Student: The target is ADP-ribosyl-(dinitrogen reductase) hydrolase from Gammaproteobacteria, and the binder is a nanobody, numbered sequentially from its first residue.
Target sequence: MLEITDKIREKLKNKHNVSENMVREAFANRQGCFLKDQREKHGTIPPTHWFVSETDNGIKLKVCFIHLDGVFYIKTAYRANLSEQRIYEKYGS
Starting binder sequence: QVQLQESGGGLVQAGGSLRLSCAASGSSIIDYIPGWYRQAPGKQRELVAVIFRRSTIYADSVKGRFTISRDNAKNTVYLQMDSLRPEDTAVYYCNAVDFEDPDLVYWGQGTQVTVSS

The predicted pose of the binder on its target:
Amino acid sequence: MLEITDKIREKLKNKHNVSENMVREAFANRQGCFLKDQREKHGTIPPTHWFVSETDNGIKLKVCFIHLDGVFYIKTAYRANLSEQRIYEKYGS
Amino acid sequence: QVQLQESGGGLVQAGGSLRLSCAASGSSIIDYIPGWYRQAPGKQRELVAVIFRRSTIYADSVKGRFTISRDNAKNTVYLQMDSLRPEDTAVYYCNAVDFEDPDLVYWGQGTQVTVSS
């Protein structure tokens, strides 16, 4: 189950020009694994994970989330730069 | 920023119940991921429970006995502890992790729970 709060939905739309539907497509089209955000150093729960996937029309989207009790709470999503795409191809595919 | 104050600790006999409260001030708790942790003497602090939106997580040792909940109107998080055992004796801490920046973690001062046999 995927959840996007009103605050996050507004941020995705206004800051990144990413719709909720694009995030849902990226999850549905995902072919790699979820990667843990290595920049988080103090192991408080819950950890942030991320992946890169394509929307139905081919936009490479990076999605960051926390996973709790079967629910994916979206933190952010935006078009992945080339570095992020390469990292994901190396470690997540 | 959020400030947290635990209350409700005390001495209780094994098999008894206790309800801990964590009152938040300075910010609404809805923007955070609250949790309860405990630390027994000579042990590392361990997770007890986390709540966020509709989701909860419990340590295996407390599943079925403890219930985390929140009241957004009172800006307060609760831990209902039932069927208490001597091994539940610890200082209980609440925390709040900022959802957007998980490096921002705020802790209460802790409340002692002592379970006698």
The structures are computed, and each verdict on binding is also a calculation, based on how a structure prediction model judged the interface; nothing here is measured. If the binder carried F52S, would its binding to the target get stronger?

Tutor: No, it is predicted to weaken, and by a large margin. Phe52 sits in CDR2, the second of the nanobody's three binding loops. In the baseline its ring lies against the target's Ile66, Leu68 and Tyr73, and its backbone hydrogen-bonds to Tyr73. With Ser52 the model no longer settles on a reliable placement, so there are no new contacts to compare. The likely reason is that serine is too small and polar to fill a hydrophobic and aromatic patch. The baseline keeps Phe52.

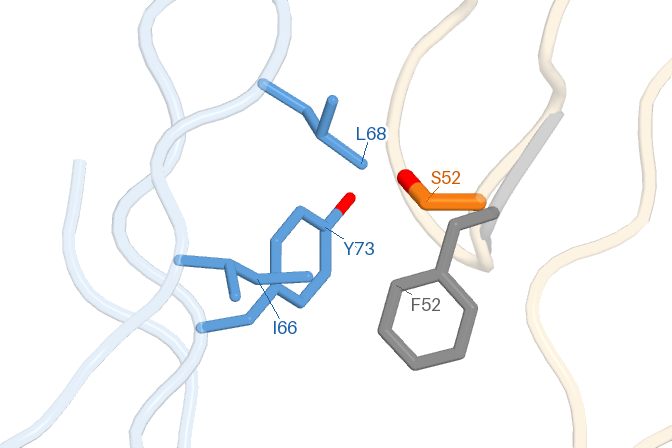
F52S in close-up, with the old side chain in gray, the new one in orange and the target's Ile66, Leu68 and Tyr73 in blue. Here and below, any dashes link polar atoms that lie close in one sampled model; the text counts only contacts that most of the models share.

Student: What consequence does T56N have for the binding of the binder to the target?

Tutor: Binding is predicted to become weaker. Thr56 is also in CDR2, but at the margin of the interface, where it only grazes the target's Asp69. The Asn56 mutant gets no dependable pose, so we can't say what asparagine would touch. Losing such a light contact doesn't account for the drop, and the contacts offer no better explanation. Thr56 stays in the baseline.

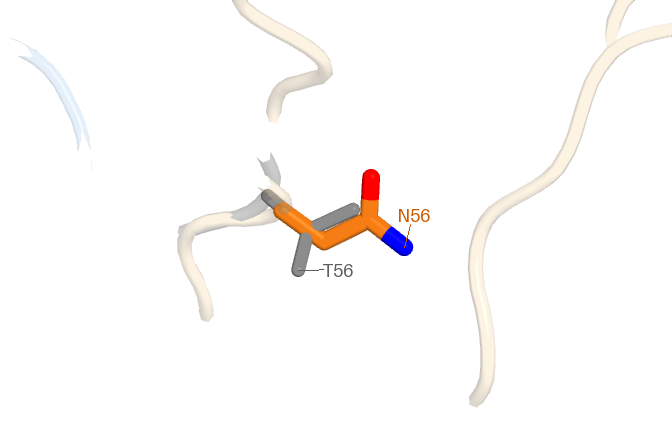
T56N in close-up, with no target residue near enough to be drawn.

Student: Is binding better after I57S, or not?

Tutor: Better, yes, according to the prediction. Ile57, in CDR2, rests against the target's Leu68, while Ser57 merely brushes it. Elsewhere, the binder's Phe52 loses its contact with Leu68 but keeps Ile66 and Tyr73, and Pro102 in CDR3 gains one with the target's Thr44. On balance hydrophobic contact has been given up, so the contact list doesn't explain the gain. What it does suggest is that a large greasy side chain isn't needed at 57. The mutation is carried forward, and the baseline now has Ser57.

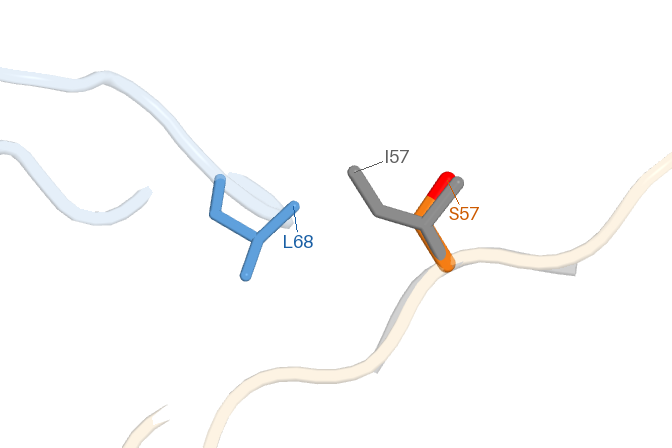
I57S in close-up, beside the target's Leu68.

Student: True or false: F99W would boost the binder's affinity for the target.

Tutor: False; predicted affinity goes down. Phe99 is in CDR3, and in the baseline it nestles among the target's Ile8, Ile66, Tyr73, Ile74 and Lys75. Trp99 keeps all of those except Ile8. The neighboring Glu100 also loses Ile8, along with its salt bridge to Lys11. Further along the loop, Pro102 lets go of Thr44 while Val105 picks it up. Tryptophan is aromatic too, so perhaps its extra bulk is the problem, fitting this site less well than phenylalanine does. Phe99 stays.

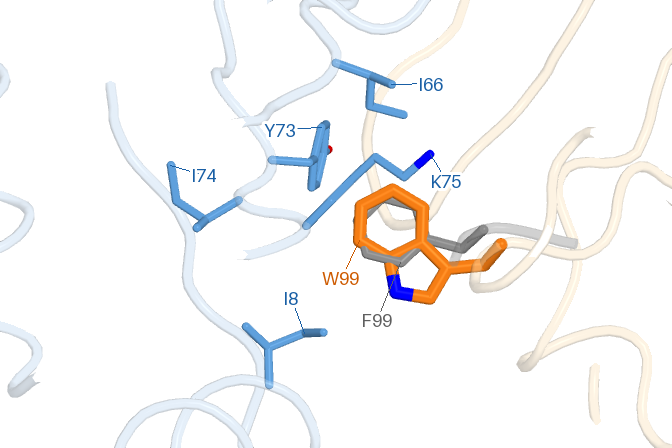
F99W in close-up, with the target's Ile8, Ile66, Tyr73, Ile74 and Lys75.

Student: Would the S55K + S57R mutant bind the target better or worse than the baseline?

Tutor: Much worse than the baseline, the prediction says. Both residues are in CDR2. Ser55 is well engaged: its side chain hydrogen-bonds to the backbone of the target's Leu68 and also to Tyr73, and it touches both residues. Ser57 just skims Leu68. With Lys55 and Arg57 in place, no trustworthy pose emerges. Two long, positively charged side chains have replaced two small ones, which may be more than this spot can accommodate, but the pair can't tell us which mutation does the damage. Both serines remain.

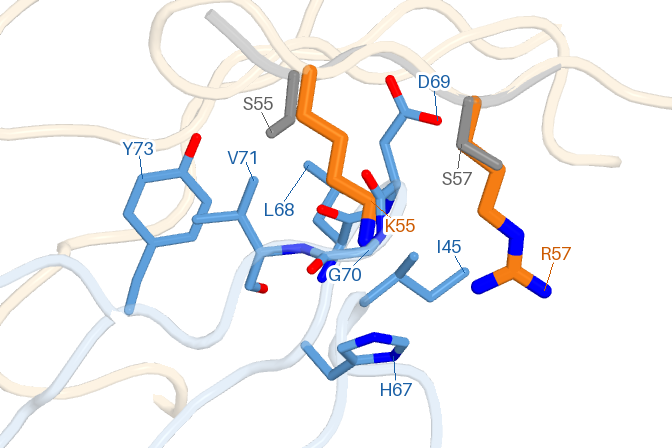
S55K + S57R in close-up, with target residues including Leu68, Asp69, Val71 and Tyr73.

Student: If the binder carried I33V + E100N, would its binding to the target get stronger?

Tutor: No, it is expected to weaken instead. Ile33, in CDR1, sits against the target's Pro46; the shorter Val33 only skims Pro46 and Ile45. Glu100, in CDR3, forms salt bridges with the target's Lys7 and Lys11 and touches Ile8. Asn100 keeps only faint contact with Lys7 and Ile8. Pro102 also loses Thr44. Asparagine has no charge to offer the two lysines, which is a plausible cause, though this mutant alone can't separate the two mutations. The baseline is unchanged.

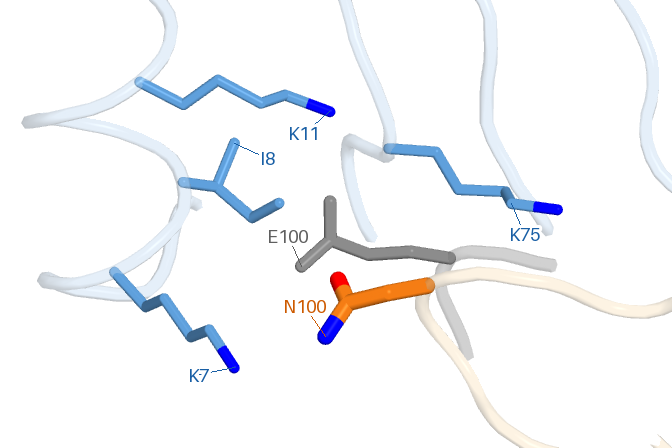
E100N in close-up, with the target's Lys7, Ile8, Lys11 and Lys75.

Student: What consequence does S55A have for the binding of the binder to the target?

Tutor: Binding becomes weaker in the prediction. Ala55 still touches the target's Leu68 and Tyr73, and reaches Asp69 as well. What disappears is the pair of side-chain hydrogen bonds, one to the backbone of Leu68 and one to Tyr73. Alanine is about as small as serine but has no hydroxyl, so the loss of hydrogen bonding is the probable reason. Ser55 stays in the baseline.

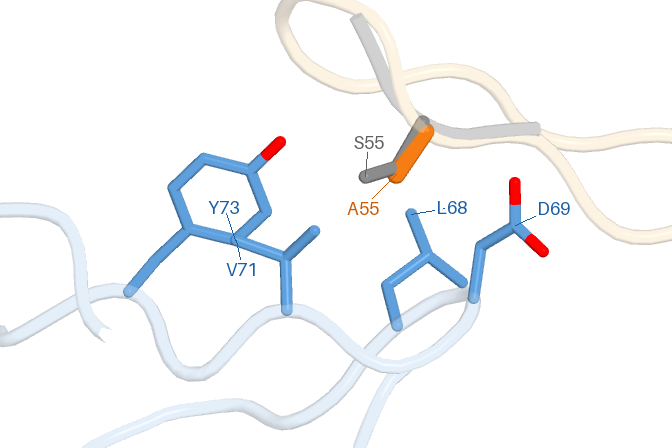
S55A in close-up, with the target's Leu68, Asp69, Val71 and Tyr73.

Student: Is binding better after I33L + F52Y, or not?

Tutor: Not; it's predicted to be worse. Leu33 keeps the contact with the target's Pro46 and adds Ile66. Tyr52 keeps its backbone hydrogen bond to Tyr73 and its contact with that residue, but gives up Ile66. Tyrosine brings a polar hydroxyl to a largely greasy area, which may be part of the cost. Since the two mutations arrive together, neither can be singled out. Ile33 and Phe52 both stay.

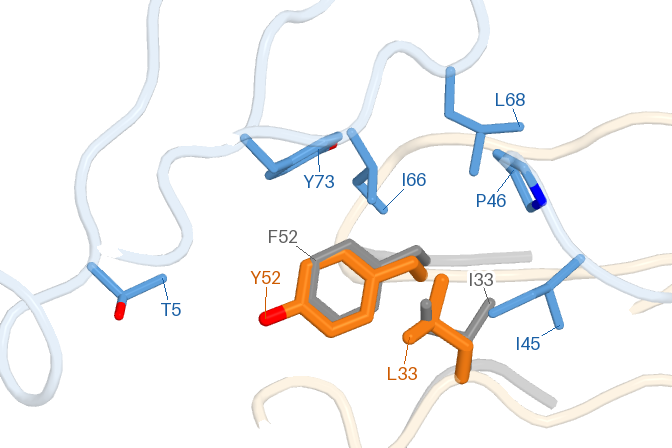
I33L + F52Y in close-up, with target residues including Pro46, Ile66, Leu68 and Tyr73.

Student: True or false: P102S would boost the binder's affinity for the target.

Tutor: True, predicted affinity goes up. Pro102, in CDR3, touches the target's Glu40 and Thr44. Ser102 keeps Thr44 and forms hydrogen bonds with Glu40 and Lys75. These target neighbors are polar or charged, so a small side chain that can hydrogen-bond probably suits them better than proline does. The baseline now carries Ser102 alongside Ser57.

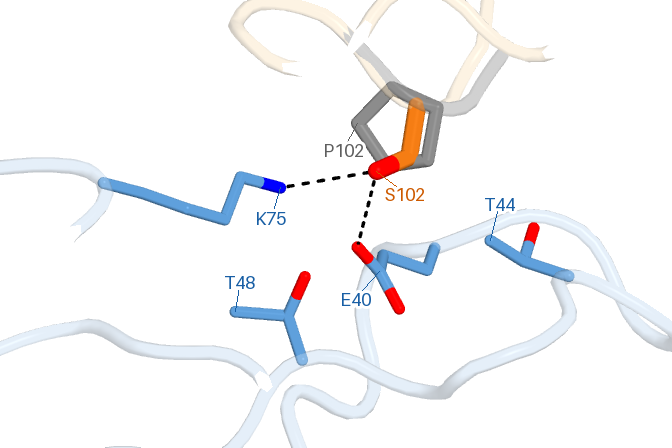
P102S in close-up, with the target's Glu40, Thr44, Thr48 and Lys75.

Student: Would the P34V + V105N mutant bind the target better or worse than the baseline?

Tutor: Neither; it is predicted to bind about equally well. Position 34 is in CDR1 and position 105 in CDR3, and neither has a lasting contact with the target before or after the change. Some contacts do shift elsewhere. Glu100 now touches Lys7 but loses its salt bridge to Lys11, Ser102 loses its hydrogen bond to Lys75, and Asp103 loses one to the backbone of Lys41. With the outcome level, none of those losses looks decisive here. The mutant isn't adopted.

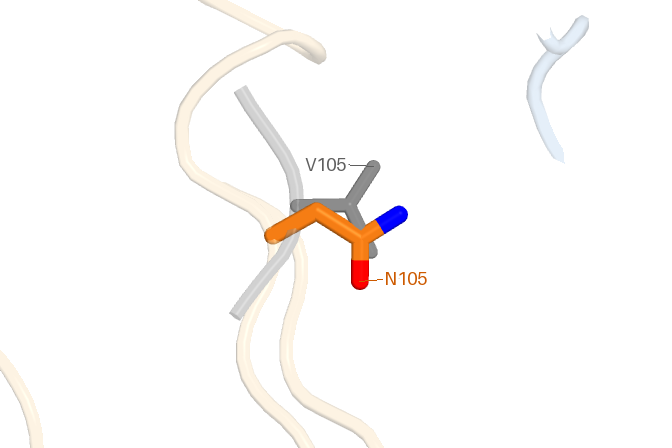
V105N in close-up, with no target residue near enough to be drawn.

Student: If the binder carried S55R + T56L, would its binding to the target get stronger?

Tutor: No, it would weaken a great deal, by the model's estimate. Arg55 reaches the target's Leu68, Asp69, Val71 and Tyr73 and forms a salt bridge with Asp69, but both of Ser55's hydrogen bonds are gone. Leu56 only grazes Leu68 and Asp69. Nearby, Arg54 loses Met1 and its salt bridge with Glu3, and Glu100 loses its salt bridge with Lys11. It seems the new charge pairing doesn't make up for what is lost, though the share due to each mutation is unknown. The baseline stands.

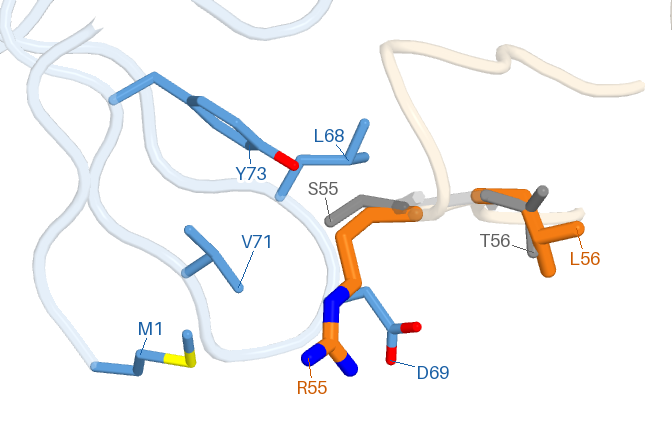
S55R + T56L in close-up, with the target's Met1, Leu68, Asp69, Val71 and Tyr73.

Student: What consequence does R54H have for the binding of the binder to the target?

Tutor: None to speak of; predicted binding is about unchanged. Arg54, in CDR2, touches the target's Met1 and Glu3 and forms a salt bridge with Glu3. His54 has only glancing contact with Glu3, Asp69 and Tyr73. Losing a salt bridge without a visible penalty suggests that this one, near the rim of CDR2's contacts, adds little overall. Arg54 remains, since the mutant is no improvement.

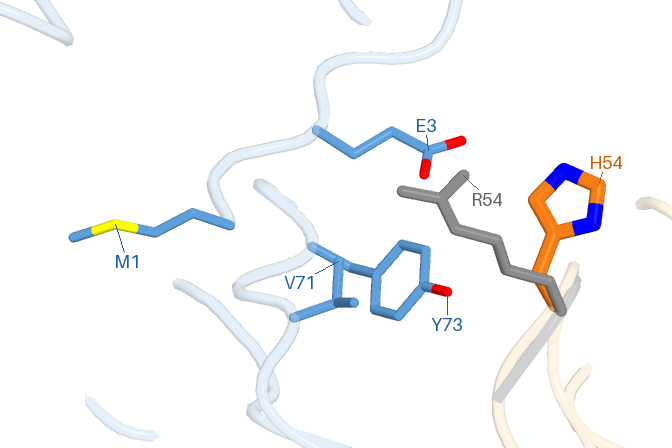
R54H in close-up, with the target's Met1, Glu3, Val71 and Tyr73.

Student: Is binding better after P34V, this time on its own, or not?

Tutor: Not better; the prediction is about level. Neither Pro34 nor Val34 has a steady contact with the target. Arg54 loses its touch on Met1, and Asp103 loses its hydrogen bond to the backbone of Lys41, again without a clear cost. A position that doesn't meet the target may well tolerate such a swap. Pro34 stays in the baseline for now.

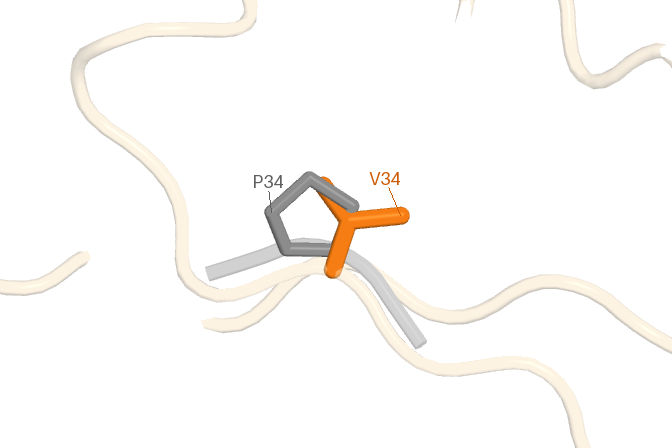
P34V in close-up, with no target residue near enough to be drawn.

Student: True or false: S55M would boost the binder's affinity for the target.

Tutor: False; predicted affinity drops sharply. Met55 lies against the target's Pro46 and Leu68, having lost Tyr73 and both hydrogen bonds. The surroundings rearrange as well: Val50 gains Ile45, Phe52 gains Leu68, and Arg53 forms a salt bridge with Glu3. Against that, Arg54 loses Met1 and its own salt bridge with Glu3, and Glu100 loses its salt bridge with Lys7. Methionine is bulkier than serine and can't replace its hydroxyl's hydrogen bonds, which probably explains much of the drop. Ser55 stays.

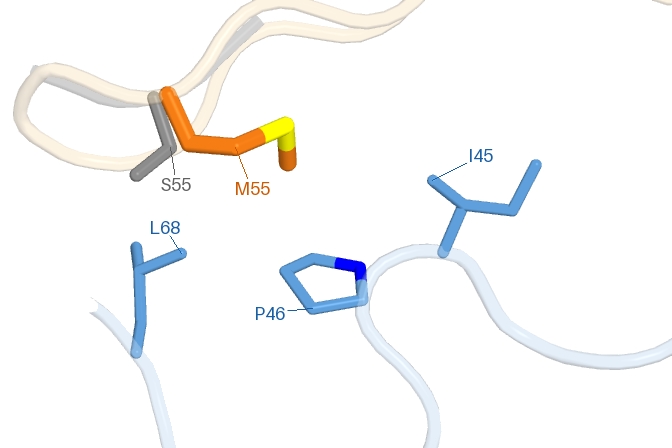
S55M in close-up, with the target's Ile45, Pro46 and Leu68.

Student: Would the S55K mutant, without any change at 57, bind the target better or worse than the baseline?

Tutor: Far worse than the baseline, as predicted. Lys55 touches the target's Leu68, Asp69, Val71 and Tyr73, which is more residues than Ser55 meets, yet both hydrogen bonds are lost. Arg54 also loses Met1, and Asp103 loses its contact and its backbone-directed hydrogen bond at Lys41. More contact is evidently no substitute for the right contact, and the missing hydrogen bonds are the likeliest reason. So lysine at 55 is enough for a large predicted loss without Arg57. The baseline is unchanged.

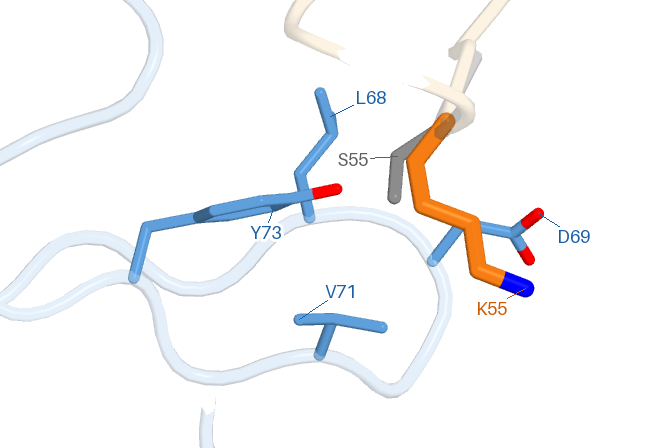
S55K in close-up, with the target's Leu68, Asp69, Val71 and Tyr73.

Student: If the binder carried S55T, would its binding to the target get stronger?

Tutor: No, binding is predicted to stay about the same. Thr55 loses the hydrogen bond to the backbone of Leu68 but keeps the one to Tyr73, and it touches Leu68, Asp69, Val71 and Tyr73. Asp103 loses its hydrogen bond to the backbone of Lys41. Threonine is still small and still has a hydroxyl, so the surviving bond to Tyr73 may be the one that matters more. Ser55 is retained.

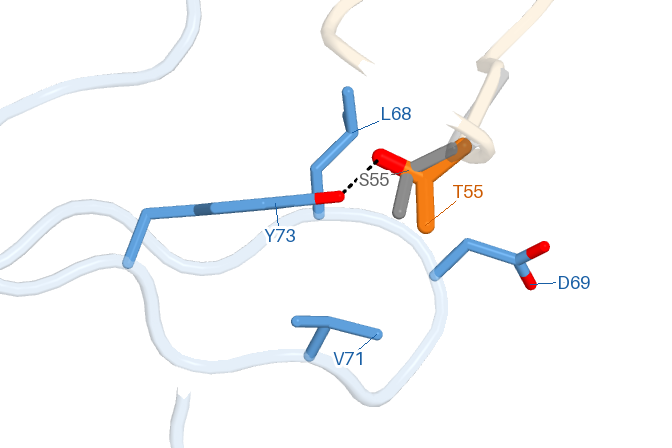
S55T in close-up, with the target's Leu68, Asp69, Val71 and Tyr73.

Student: What consequence does P34V + T56A have for the binding of the binder to the target?

Tutor: Binding becomes stronger, the model predicts. Val34 has no steady contact with the target, just like Pro34. Ala56 grazes Leu68 and Asp69, where Thr56 grazed Asp69 alone. Ser102 loses its hydrogen bond to Lys75. These small shifts don't explain the gain. P34V by itself came out level, so the improvement appears to depend on T56A, either alone or in combination with Val34. Both mutations enter the baseline.

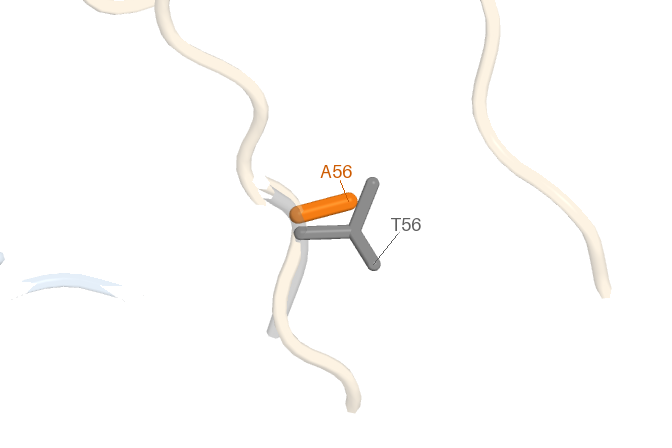
T56A in close-up, with no target residue near enough to be drawn.

Student: Is binding better after S57G, or not?

Tutor: Not better; it's predicted to be roughly unchanged. Ser57 only brushes the target's Leu68, and Gly57 does the same. The one other difference is that Asp103 loses its contact with Lys41. The serine side chain probably contributes little directly, since removing it costs nothing noticeable. Ser57 stays.

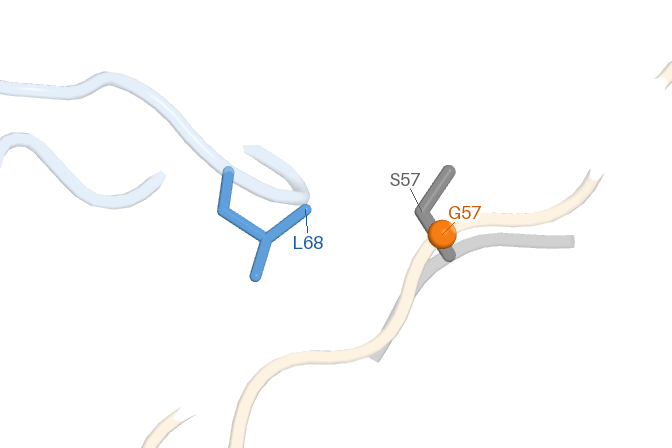
S57G in close-up, beside the target's Leu68.

Student: True or false: I33V + R53T would boost the binder's affinity for the target.

Tutor: False; predicted affinity stays about level. Ile33 rests on the target's Pro46 and Ile66, while Val33 only grazes those two and Ile45. Arg53, in CDR2, touches Thr5 and Tyr73; Thr53 gives up Thr5 but stays on Tyr73 and hydrogen-bonds to it. Ser55 loses its hydrogen bond to the backbone of Leu68. The new bond to Tyr73 may offset some of the lost contact, though the pair can't show how each mutation fares alone. The baseline is kept.

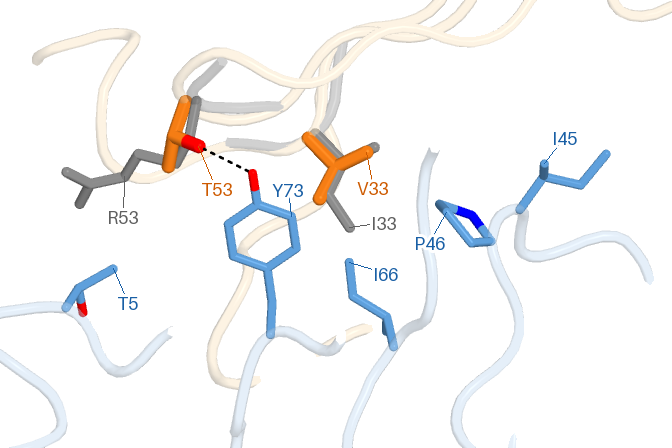
I33V + R53T in close-up, with the target's Thr5, Ile45, Pro46, Ile66 and Tyr73.

Student: Which design is the overall best, then?

Tutor: It is the baseline as it now stands, carrying P34V + T56A + I57S + P102S relative to the start. It is predicted to bind far better than the starting design, and the model is confident of its interface.
Final binder sequence: QVQLQESGGGLVQAGGSLRLSCAASGSSIIDYIVGWYRQAPGKQRELVAVIFRRSASYADSVKGRFTISRDNAKNTVYLQMDSLRPEDTAVYYCNAVDFEDSDLVYWGQGTQVTVSS

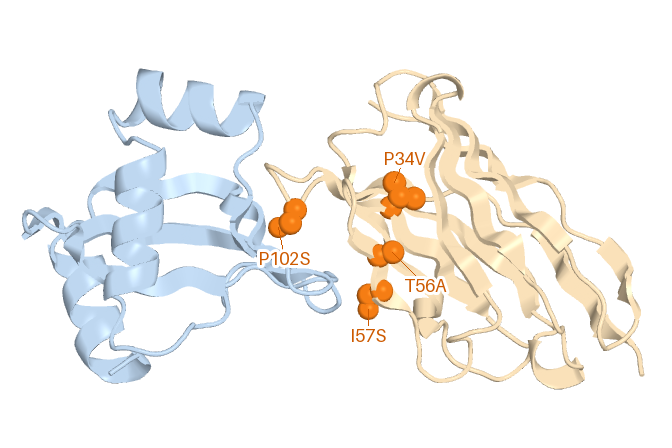
The whole final complex, with the target in pale blue, the binder in pale orange and the side chains that differ from the start as orange spheres.

Student: What does this target want from a binder?

Tutor: The predictions favor an aromatic, greasy center with well-placed polar contacts around it. At 52 they favor phenylalanine, against the target's Tyr73 and close to Ile66 and Leu68. Serine there is predicted to be very costly, and tyrosine did poorly in a pair that also changed 33. At 99 they favor phenylalanine over tryptophan, among Ile8, Ile66, Tyr73, Ile74 and Lys75.

Position 55 wants a small side chain with a hydroxyl. Serine and threonine come out level, and both hydrogen-bond to Tyr73. Alanine is worse, and methionine and lysine are much worse; arginine was too, though it was tried only alongside T56L. All four lose that bond.

At 100, a negative charge facing Lys7 and Lys11 looks valuable, but E100N was tested only together with I33V. That I33V was later level alongside R53T hints that Glu100 matters more, without proving it. At 102, serine suits the polar surroundings of Glu40 better than proline.

Other positions are more forgiving. Position 57 needs no bulk: serine is predicted to beat isoleucine, and glycine matches serine. Histidine can stand in for Arg54, and valine for Pro34. Position 56 is sensitive despite its faint contacts: asparagine is predicted to hurt, while alanine came with a gain alongside Val34, for reasons the contacts don't reveal.

So the predictions favor keeping Phe52, Ser55, Phe99 and Glu100, and avoiding long or charged side chains at 55, even when they appear to touch more of the target.